# Shaping a minibinder against RuvA

A binder at this site on RuvA had to cover nonpolar side chains set among lysines, arginines and glutamates. Covering hydrocarbon is generally favorable, but stripping water from a charge is costly unless a polar partner replaces it. The target was the Holliday junction branch migration complex subunit RuvA from Acidaminococcus, and the binder was an 81-residue protein with three helices. All structures and binding effects were computed rather than measured.

Target sequence: MIGFITGRVDHIGTNFCLVDTQGVGYRIFLNTGDLSRIQVDQKVKIYTYLSVREDALQLFGFLSYDAYSLFTQLITVSGIGPKVAQGILSAAKVDAFYLAVKNRDLKFLTKLPGIGKKTAERLLLELKDMTGPEGLEEEGTGEGFDGEFPEDDTTTLGAVSEGLSYLGYTQGEIAQVLKKLKITADSRAEDLLKEALRLLARRS

Starting binder: SREARRFRAYLRFSAEYYFYARDAGPSAGEARRAARELEELLREFRRYLRRMPGQDTPAGQKVFRILESLKRDFEAEAARQ

A model of the two together, with the target as the first chain:
Amino acid sequence: MIGFITGRVDHIGTNFCLVDTQGVGYRIFLNTGDLSRIQVDQKVKIYTYLSVREDALQLFGFLSYDAYSLFTQLITVSGIGPKVAQGILSAAKVDAFYLAVKNRDLKFLTKLPGIGKKTAERLLLELKDMTGPEGLEEEGTGEGFDGEFPEDDTTTLGAVSEGLSYLGYTQGEIAQVLKKLKITADSRAEDLLKEALRLLARRS
Amino acid sequence: SREARRFRAYLRFSAEYYFYARDAGPSAGEARRAARELEELLREFRRYLRRMPGQDTPAGQKVFRILESLKRDFEAEAARQ
Repeated sequence: MIGFITGRVDHIGTNFCLVDTQGVGYRIFLNTGDLSRIQVDQKVKIYTYLSVREDALQLFGFLSYDAYSLFTQLITVSGIGPKVAQGILSAAKVDAFYLAVKNRDLKFLTKLPGIGKKTAERLLLELKDMTGPEGLEEEGTGEGFDGEFPEDDTTTLGAVSEGLSYLGYTQGEIAQVLKKLKITADSRAEDLLKEALRLLARRS
Repeated sequence: SREARRFRAYLRFSAEYYFYARDAGPSAGEARRAARELEELLREFRRYLRRMPGQDTPAGQKVFRILESLKRDFEAEAARQ
């Protein structure tokens, strides 16, 4: 069983990479977000799941243990195979997915790619007895905000912060993403909020 | 309220998913599906804003417009292919 592969990224394809491990090139399927986070010649450690099917051996790769752990739980659910599970991990952060399951949010789950109502119901039933990685937190952690923004006068940054708060991001998450924004005199609050959401979607 | 918190979590997850999907370079079929899914989400969001006291705020309206913009991005991608 191949649990992970370490090596040099030799090639990046549309839905896979080749990792050179001492002269052996492993073809590893990655979601599009993870492919955008690696570069040719980069040294990587990729957690893997070996899928053995009728006429194919496929390595599915994950850049974090938390993503790997969720994937292995997802594929135990009837109606969820490796491709569907990889699609879920492309569409959702691990923590957001566990919260949706914990809250029994059927509408949320049925909007995930490849997940119909019947599969979502089985997901809720079967995953309630499975645990995710440690450290999954509830919302409402309001700590460590050391950045002070002129909130009401700087309507641009204040509006971005309010939009993110409206969506339920913590003050810590907001503070971190605001530090990454490229703000100019021409920046609009809506454009900055879009960029903030894009950055938050890729942060894992 | 619990209902408001749940819907906002749903919006958060959906926004992250569709920004991820847009950046992934979707096929025309994927883009058309995403646009239809966002249209349905926006209908639910509009009902939520009408129904939930205190949720139709300038911040909420901005989030709504951003999801509309994202839907248009998928529509444009579908038309380009």

Each design was compared with the parent, meaning the best design up to that point.

## Glu40Ala

The Glu40Ala design was predicted to bind on par with the parent. Neither side chain at this position in binder helix 2 touched the target consistently, which may explain why removing the charge mattered little despite a shift in pose. The mutation was not kept.

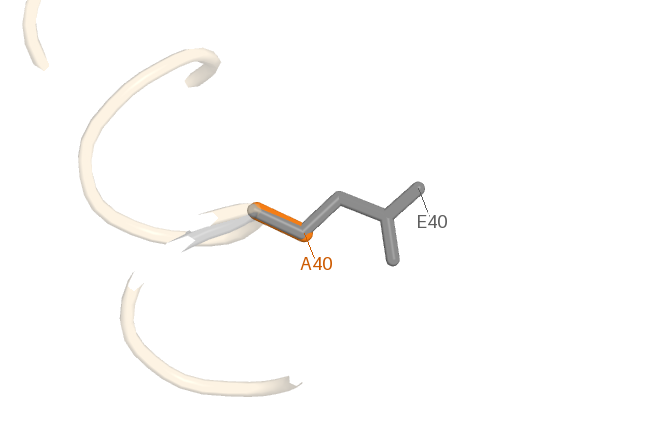
Glu40Ala, with the old binder laid onto the new pose, the old side chain gray and the new one orange; target residues, otherwise blue, are too distant to appear. Only one of the repeated predictions is pictured each time, with dashes for its possible hydrogen bonds; the text follows the consensus of the predictions, so the two can differ.

## Tyr20Arg

The computed verdict on Tyr20Arg was improved binding. In binder helix 1, tyrosine had only grazed target Ala201. With the pose shifted, arginine packed against Ala201 and hydrogen-bonded to its backbone and to target Ser204. A long, flexible side chain tipped with donors probably suited the oxygens around the end of this target helix. This design became the parent.

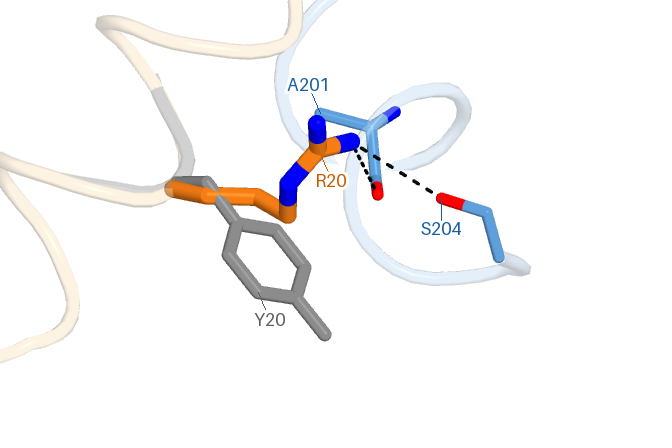
Tyr20Arg with target Ala201 and Ser204.

## Gly60Leu

Set against the new parent, Gly60Leu was predicted to bind worse. Glycine in binder helix 3 had brushed target Tyr166, whereas leucine packed against that ring, but in a different binder pose. The added bulk may have prevented the close approach that glycine allowed, so a new contact need not mean a better fit. Glycine stayed.

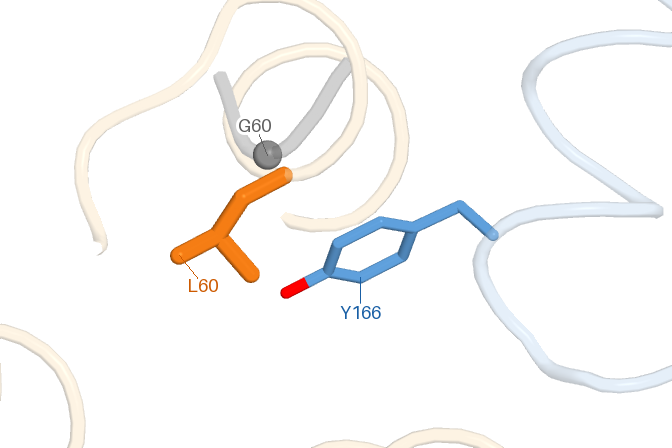
Gly60Leu with target Tyr166.

## Glu3Asn

Glu3Asn, modelled against the target, gave no change in affinity. The pose moved, but neither the acid nor the neutral amide found a lasting partner from the start of binder helix 1. The parent was retained.

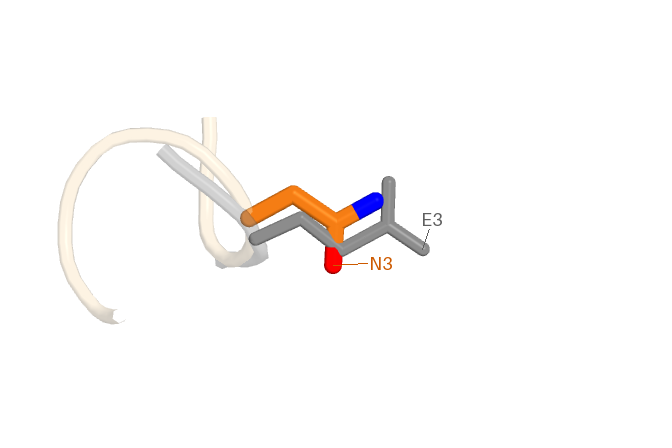
Glu3Asn, with no target residue near enough to draw.

## Arg2Tyr

With Arg2Tyr, predicted affinity stayed where it was. Arginine in binder helix 1 had lacked a stable contact. In a shifted pose, tyrosine lay against target Met130, and binder Ala9 met target Leu125. The contacts did not explain why this extra packing brought no benefit, and the mutation was set aside.

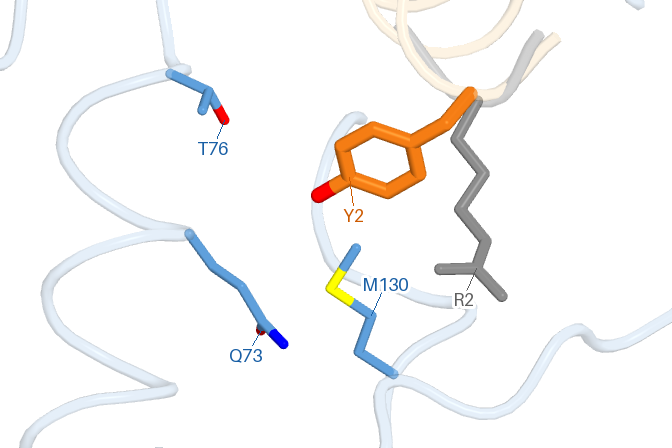
Arg2Tyr with target Gln73, Thr76 and Met130.

## Glu44Asp

For Glu44Asp, modelled binding was level with that of the parent. The mutation shortened an acidic side chain in binder helix 2 while preserving its charge. The pose shifted, but neither version engaged the target persistently, and glutamate remained.

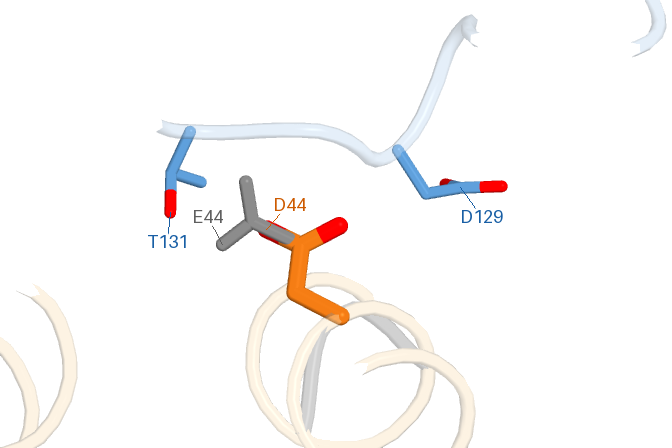
Glu44Asp with target Asp129 and Thr131.

## Ala9Leu/Arg51Tyr

The prediction for Ala9Leu/Arg51Tyr was unchanged binding. As the pose shifted, position 9 in binder helix 1 traded a glancing contact with target Leu125 for packing against target Val52. In helix 2, Arg51 had skimmed target Glu138, while tyrosine held no contact. The mutations might each have been neutral or might have offset one another; neither was kept.

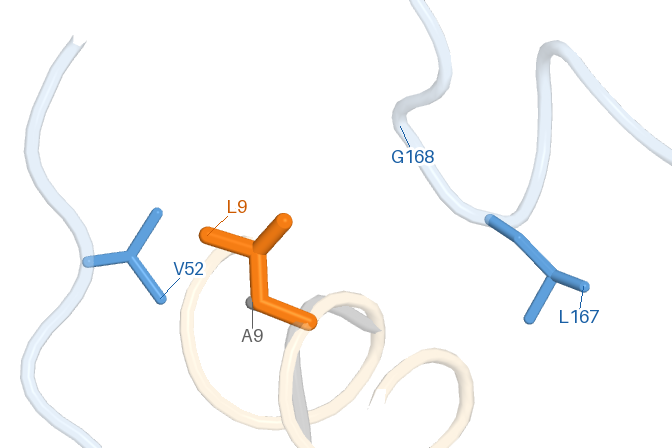
Ala9Leu with target Val52, Leu167 and Gly168.

## Phe19Tyr/Arg65Phe

Compared with the parent, Phe19Tyr/Arg65Phe was judged equivalent in predicted binding. In binder helix 1, Tyr19 preserved the packing against target Leu197 and Arg198, but not Lys194. In helix 3, Phe65 gave up the salt bridge to target Glu190 while still touching it, and also covered the target stretch from Gly147 to Pro150.

The shifted pose brought binder Gln61 against target Phe145 and Pro150, and binder Lys62 against target Phe149. Target Lys194 lost both its salt bridge with binder Asp73 and its potentially repulsive neighbor, binder Arg22. Gains and losses may have cancelled, and the parent stood.

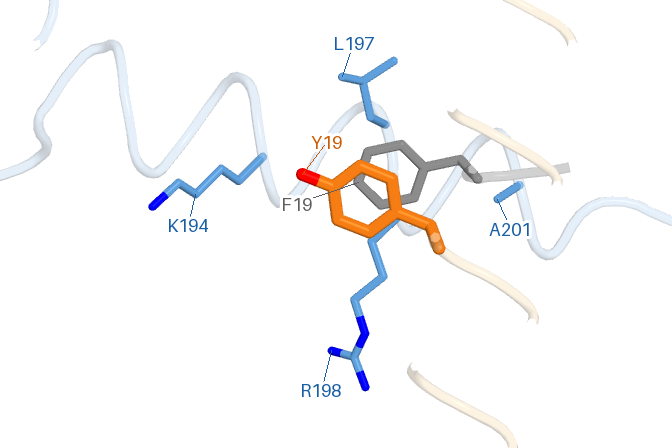
Phe19Tyr with target Lys194, Leu197, Arg198 and Ala201.

## Arg51Glu

Arg51Glu brought no change in computed affinity. The faint contact between this arginine of binder helix 2 and target Glu138 disappeared, and the pose moved. Since even charge reversal was tolerated, that contact probably contributed little. The mutation was not adopted.

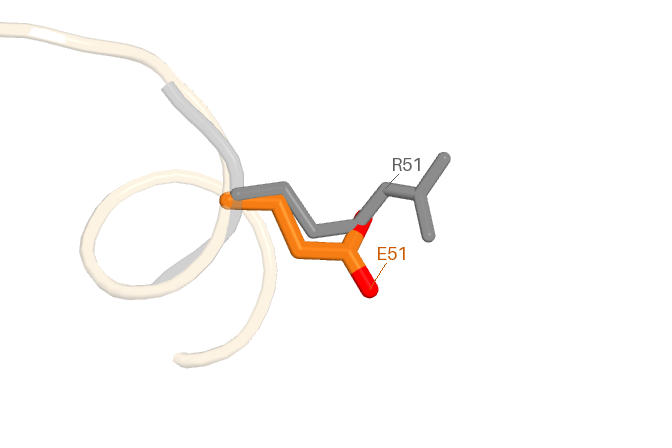
Arg51Glu, with no target residue within drawing distance.

## Ile66Val

With Ile66Val, predicted affinity rose sharply. Both side chains, in binder helix 3, rested against target Glu190, Leu193 and Lys194. The pose shifted, however, and binder Lys62 gained packing against target Ala159 and Ala189.

Valine is branched like isoleucine but one carbon smaller. Its reduced bulk plausibly let the helix settle more snugly, with the new contacts appearing a turn away from the mutation. This design became the parent.

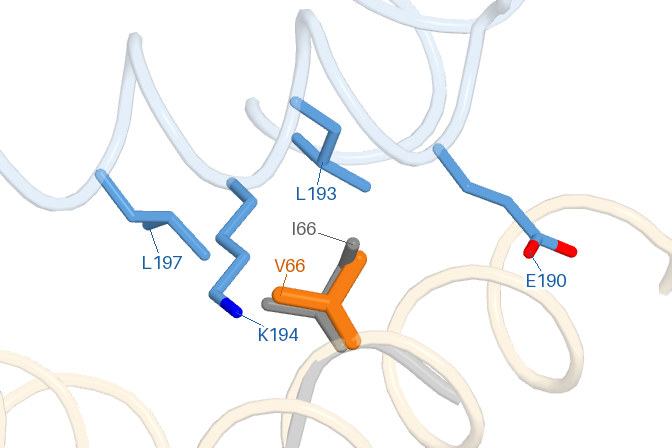
Ile66Val with target Glu190, Lys194, Leu193 and Leu197.

## Tyr17Glu

The Tyr17Glu design was expected to bind about as well as its parent. Tyrosine in binder helix 1 had leaned on target Glu121, whereas glutamate had no regular partner in the shifted pose. That ring contact seemed dispensable, though the parent was retained.

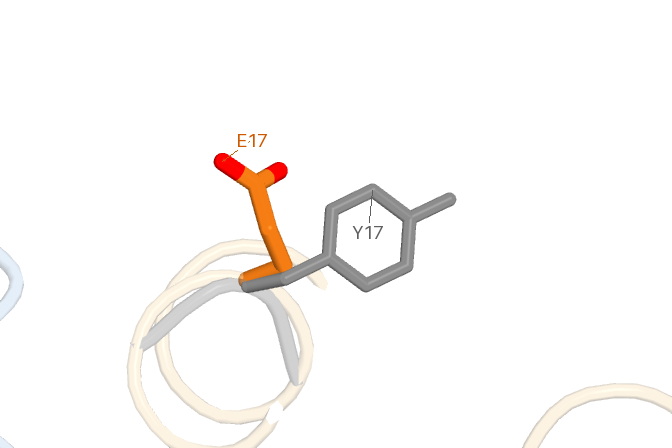
Tyr17Glu, with no target residue close enough to show.

## Tyr10Asn

The modelled verdict on Tyr10Asn was unchanged binding. In binder helix 1, packing against target Arg122 gave way to a hydrogen bond with the same residue. Binder Phe13 also gained contact with target Lys118 and Arg122, and binder Tyr17 with Lys118. These interactions may have compensated for the missing ring. The mutation was not kept.

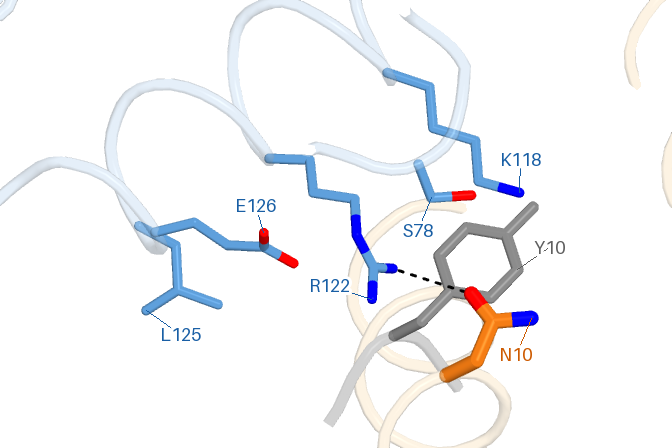
Tyr10Asn with target Ser78, Lys118, Arg122, Leu125 and Glu126.

## Tyr48Phe/Lys62Leu

Weighed against the parent, Tyr48Phe/Lys62Leu was predicted to bind better. Position 48 in binder helix 2 lost its hydroxyl and still only brushed target Tyr166. In helix 3, Leu62 kept lysine's contacts with target Ala159, Ala189 and Glu190 and added Leu193. Elsewhere, binder Arg6 hydrogen-bonded to the backbone of target Thr76, and binder Tyr18 to target Lys118, while binder Arg65 stopped packing against Glu190.

Leucine plausibly suited this largely nonpolar patch better than a charged lysine, but neither mutation was tested alone, so the credit belonged to the pair. Both were carried into the new parent.

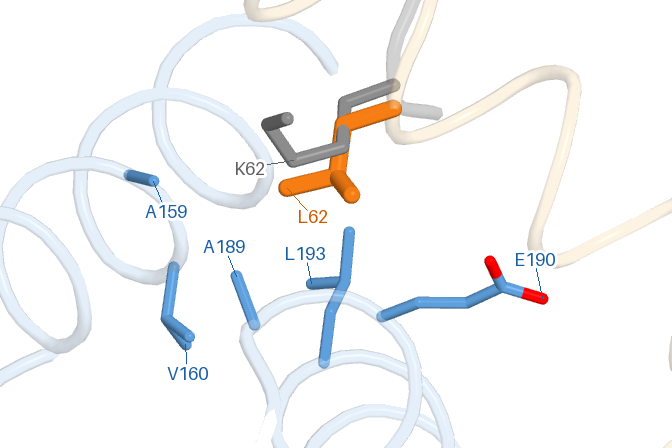
Lys62Leu with target Ala159, Val160, Ala189, Glu190 and Leu193.

## Glu40Ala on the updated parent

Glu40Ala, modelled in this background, again gave no change in affinity. This position in binder helix 2 still had no firm partner. The pose shifted, separating binder Arg6 from target Thr76 and binder Tyr17 from target Glu121, which suggested that neither pairing was essential. Glutamate stayed.

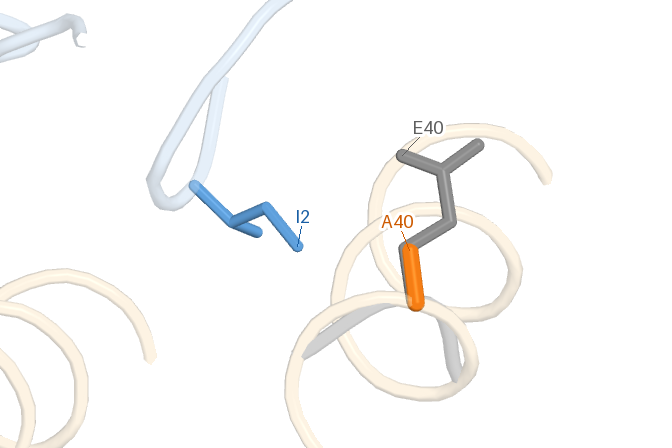
Glu40Ala with target Ile2.

## Phe13Gly

With Phe13Gly, computed affinity held steady. Removing the ring from binder helix 1 erased its packing against target Glu121, Arg122 and Leu125. In the shifted pose, binder Arg6 left target Thr76 and binder Tyr10 stopped packing against Arg122, while binder Arg20 regained its hydrogen bond to target Ser204. The contacts did not readily explain why so much could be lost without penalty. The parent was kept.

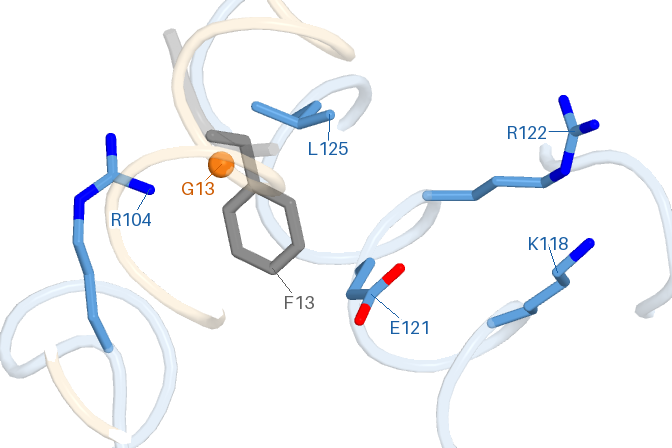
Phe13Gly with target Arg104, Lys118, Glu121, Arg122 and Leu125.

## Ser69Trp

For Ser69Trp, predicted binding matched that of the parent. Serine in binder helix 3 had both touched and hydrogen-bonded to target Lys194; tryptophan kept only the packing. Binder Arg6 lost target Thr76, and binder Leu11 lost target Leu167. The position apparently had room for a large ring but did not reward it, so serine remained.

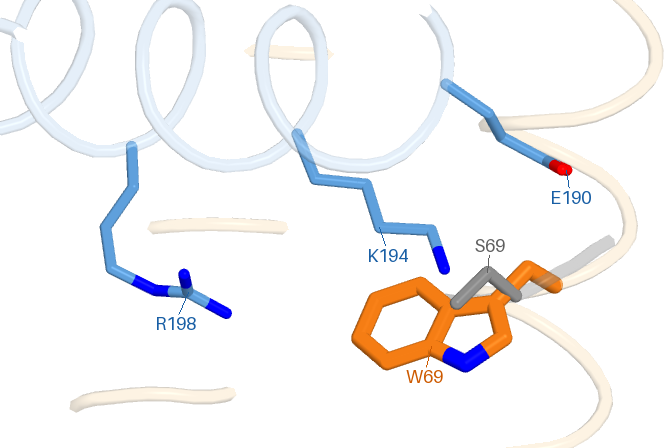
Ser69Trp with target Glu190, Lys194 and Arg198.

## Arg22Leu

The prediction for Arg22Leu was unaltered binding. Arginine in binder helix 1 had sat near the like charges of target Lys194 and Arg198. Leucine removed that apposition and just reached Arg198, while binder Tyr18 lost its hydrogen bond to target Lys118. Any repulsion may have been weak, or its relief offset by that loss. The mutation was set aside.

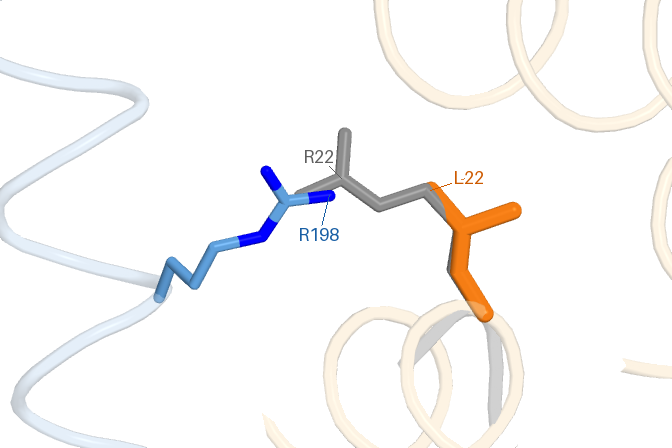
Arg22Leu with target Arg198.

## Tyr10Glu

Beside the parent, Tyr10Glu was judged equivalent in modelled binding. Tyrosine in binder helix 1 had packed against and hydrogen-bonded to target Arg122. Glutamate instead formed salt bridges with target Lys118 and Arg122, while binder Arg6 lost target Thr76. Exposed salt bridges often barely repay the cost of displacing water, which could explain why glutamate, like asparagine earlier, merely equalled tyrosine. It was not adopted.

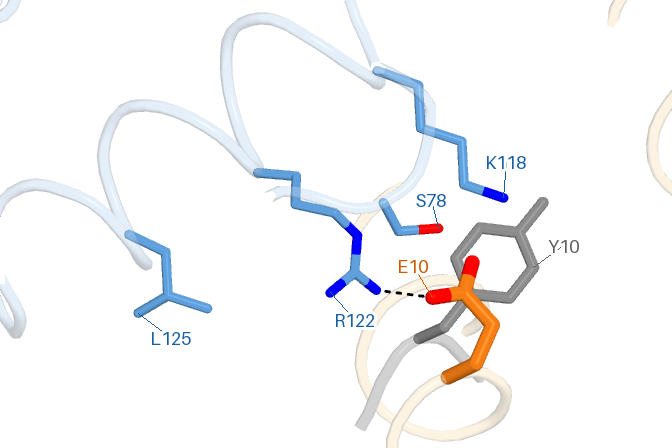
Tyr10Glu with target Ser78, Lys118, Arg122 and Leu125.

## What the predictions favored

The best design was Tyr20Arg/Tyr48Phe/Lys62Leu/Ile66Val. It was predicted to bind far better than the start, with a confidently modelled interface.

Final binder: SREARRFRAYLRFSAEYYFRARDAGPSAGEARRAARELEELLREFRRFLRRMPGQDTPAGQLVFRVLESLKRDFEAEAARQ

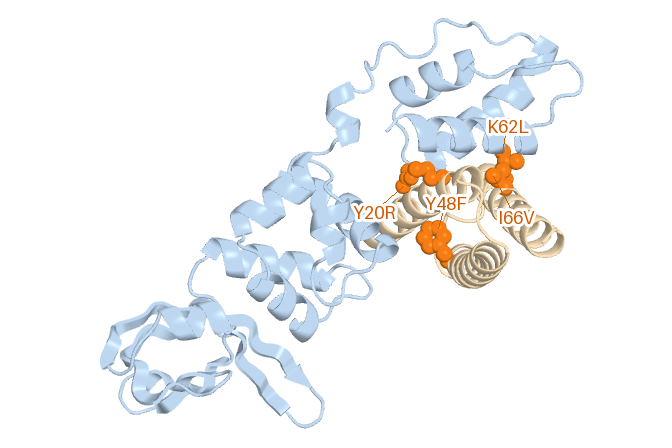
The whole final complex, with the target pale blue, the binder pale orange and side chains that differ from the start as orange spheres.

Binder helices 1 and 3 carried most of the interface. In helix 3, the predictions favored modestly sized aliphatic side chains around target Leu193: valine at 66 and leucine at 62, the latter tested only alongside Phe48. In helix 1, they favored a long hydrogen-bond donor at 20, where arginine reached the backbone of target Ala201 and, in the final complex, formed a salt bridge with target Glu121.

Other contacts persisted from the start, although these binder residues were never varied. Nonpolar Leu11, Phe45, Ala59 and Val63 gathered around target Tyr166 and Leu167. Binder Arg8, Arg12 and Glu16 hydrogen-bonded to target Tyr166, Gly168 and Tyr169, respectively, and binder Asp23 paired with target Arg198.

The predictions argued against excess bulk at binder positions 60 and 66, where glycine and valine fared best. Extra peripheral packing, new salt bridges at binder position 10 and charge removal at 22 brought no predicted gain. Overall, they favored a close nonpolar fit bordered by well-placed polar groups.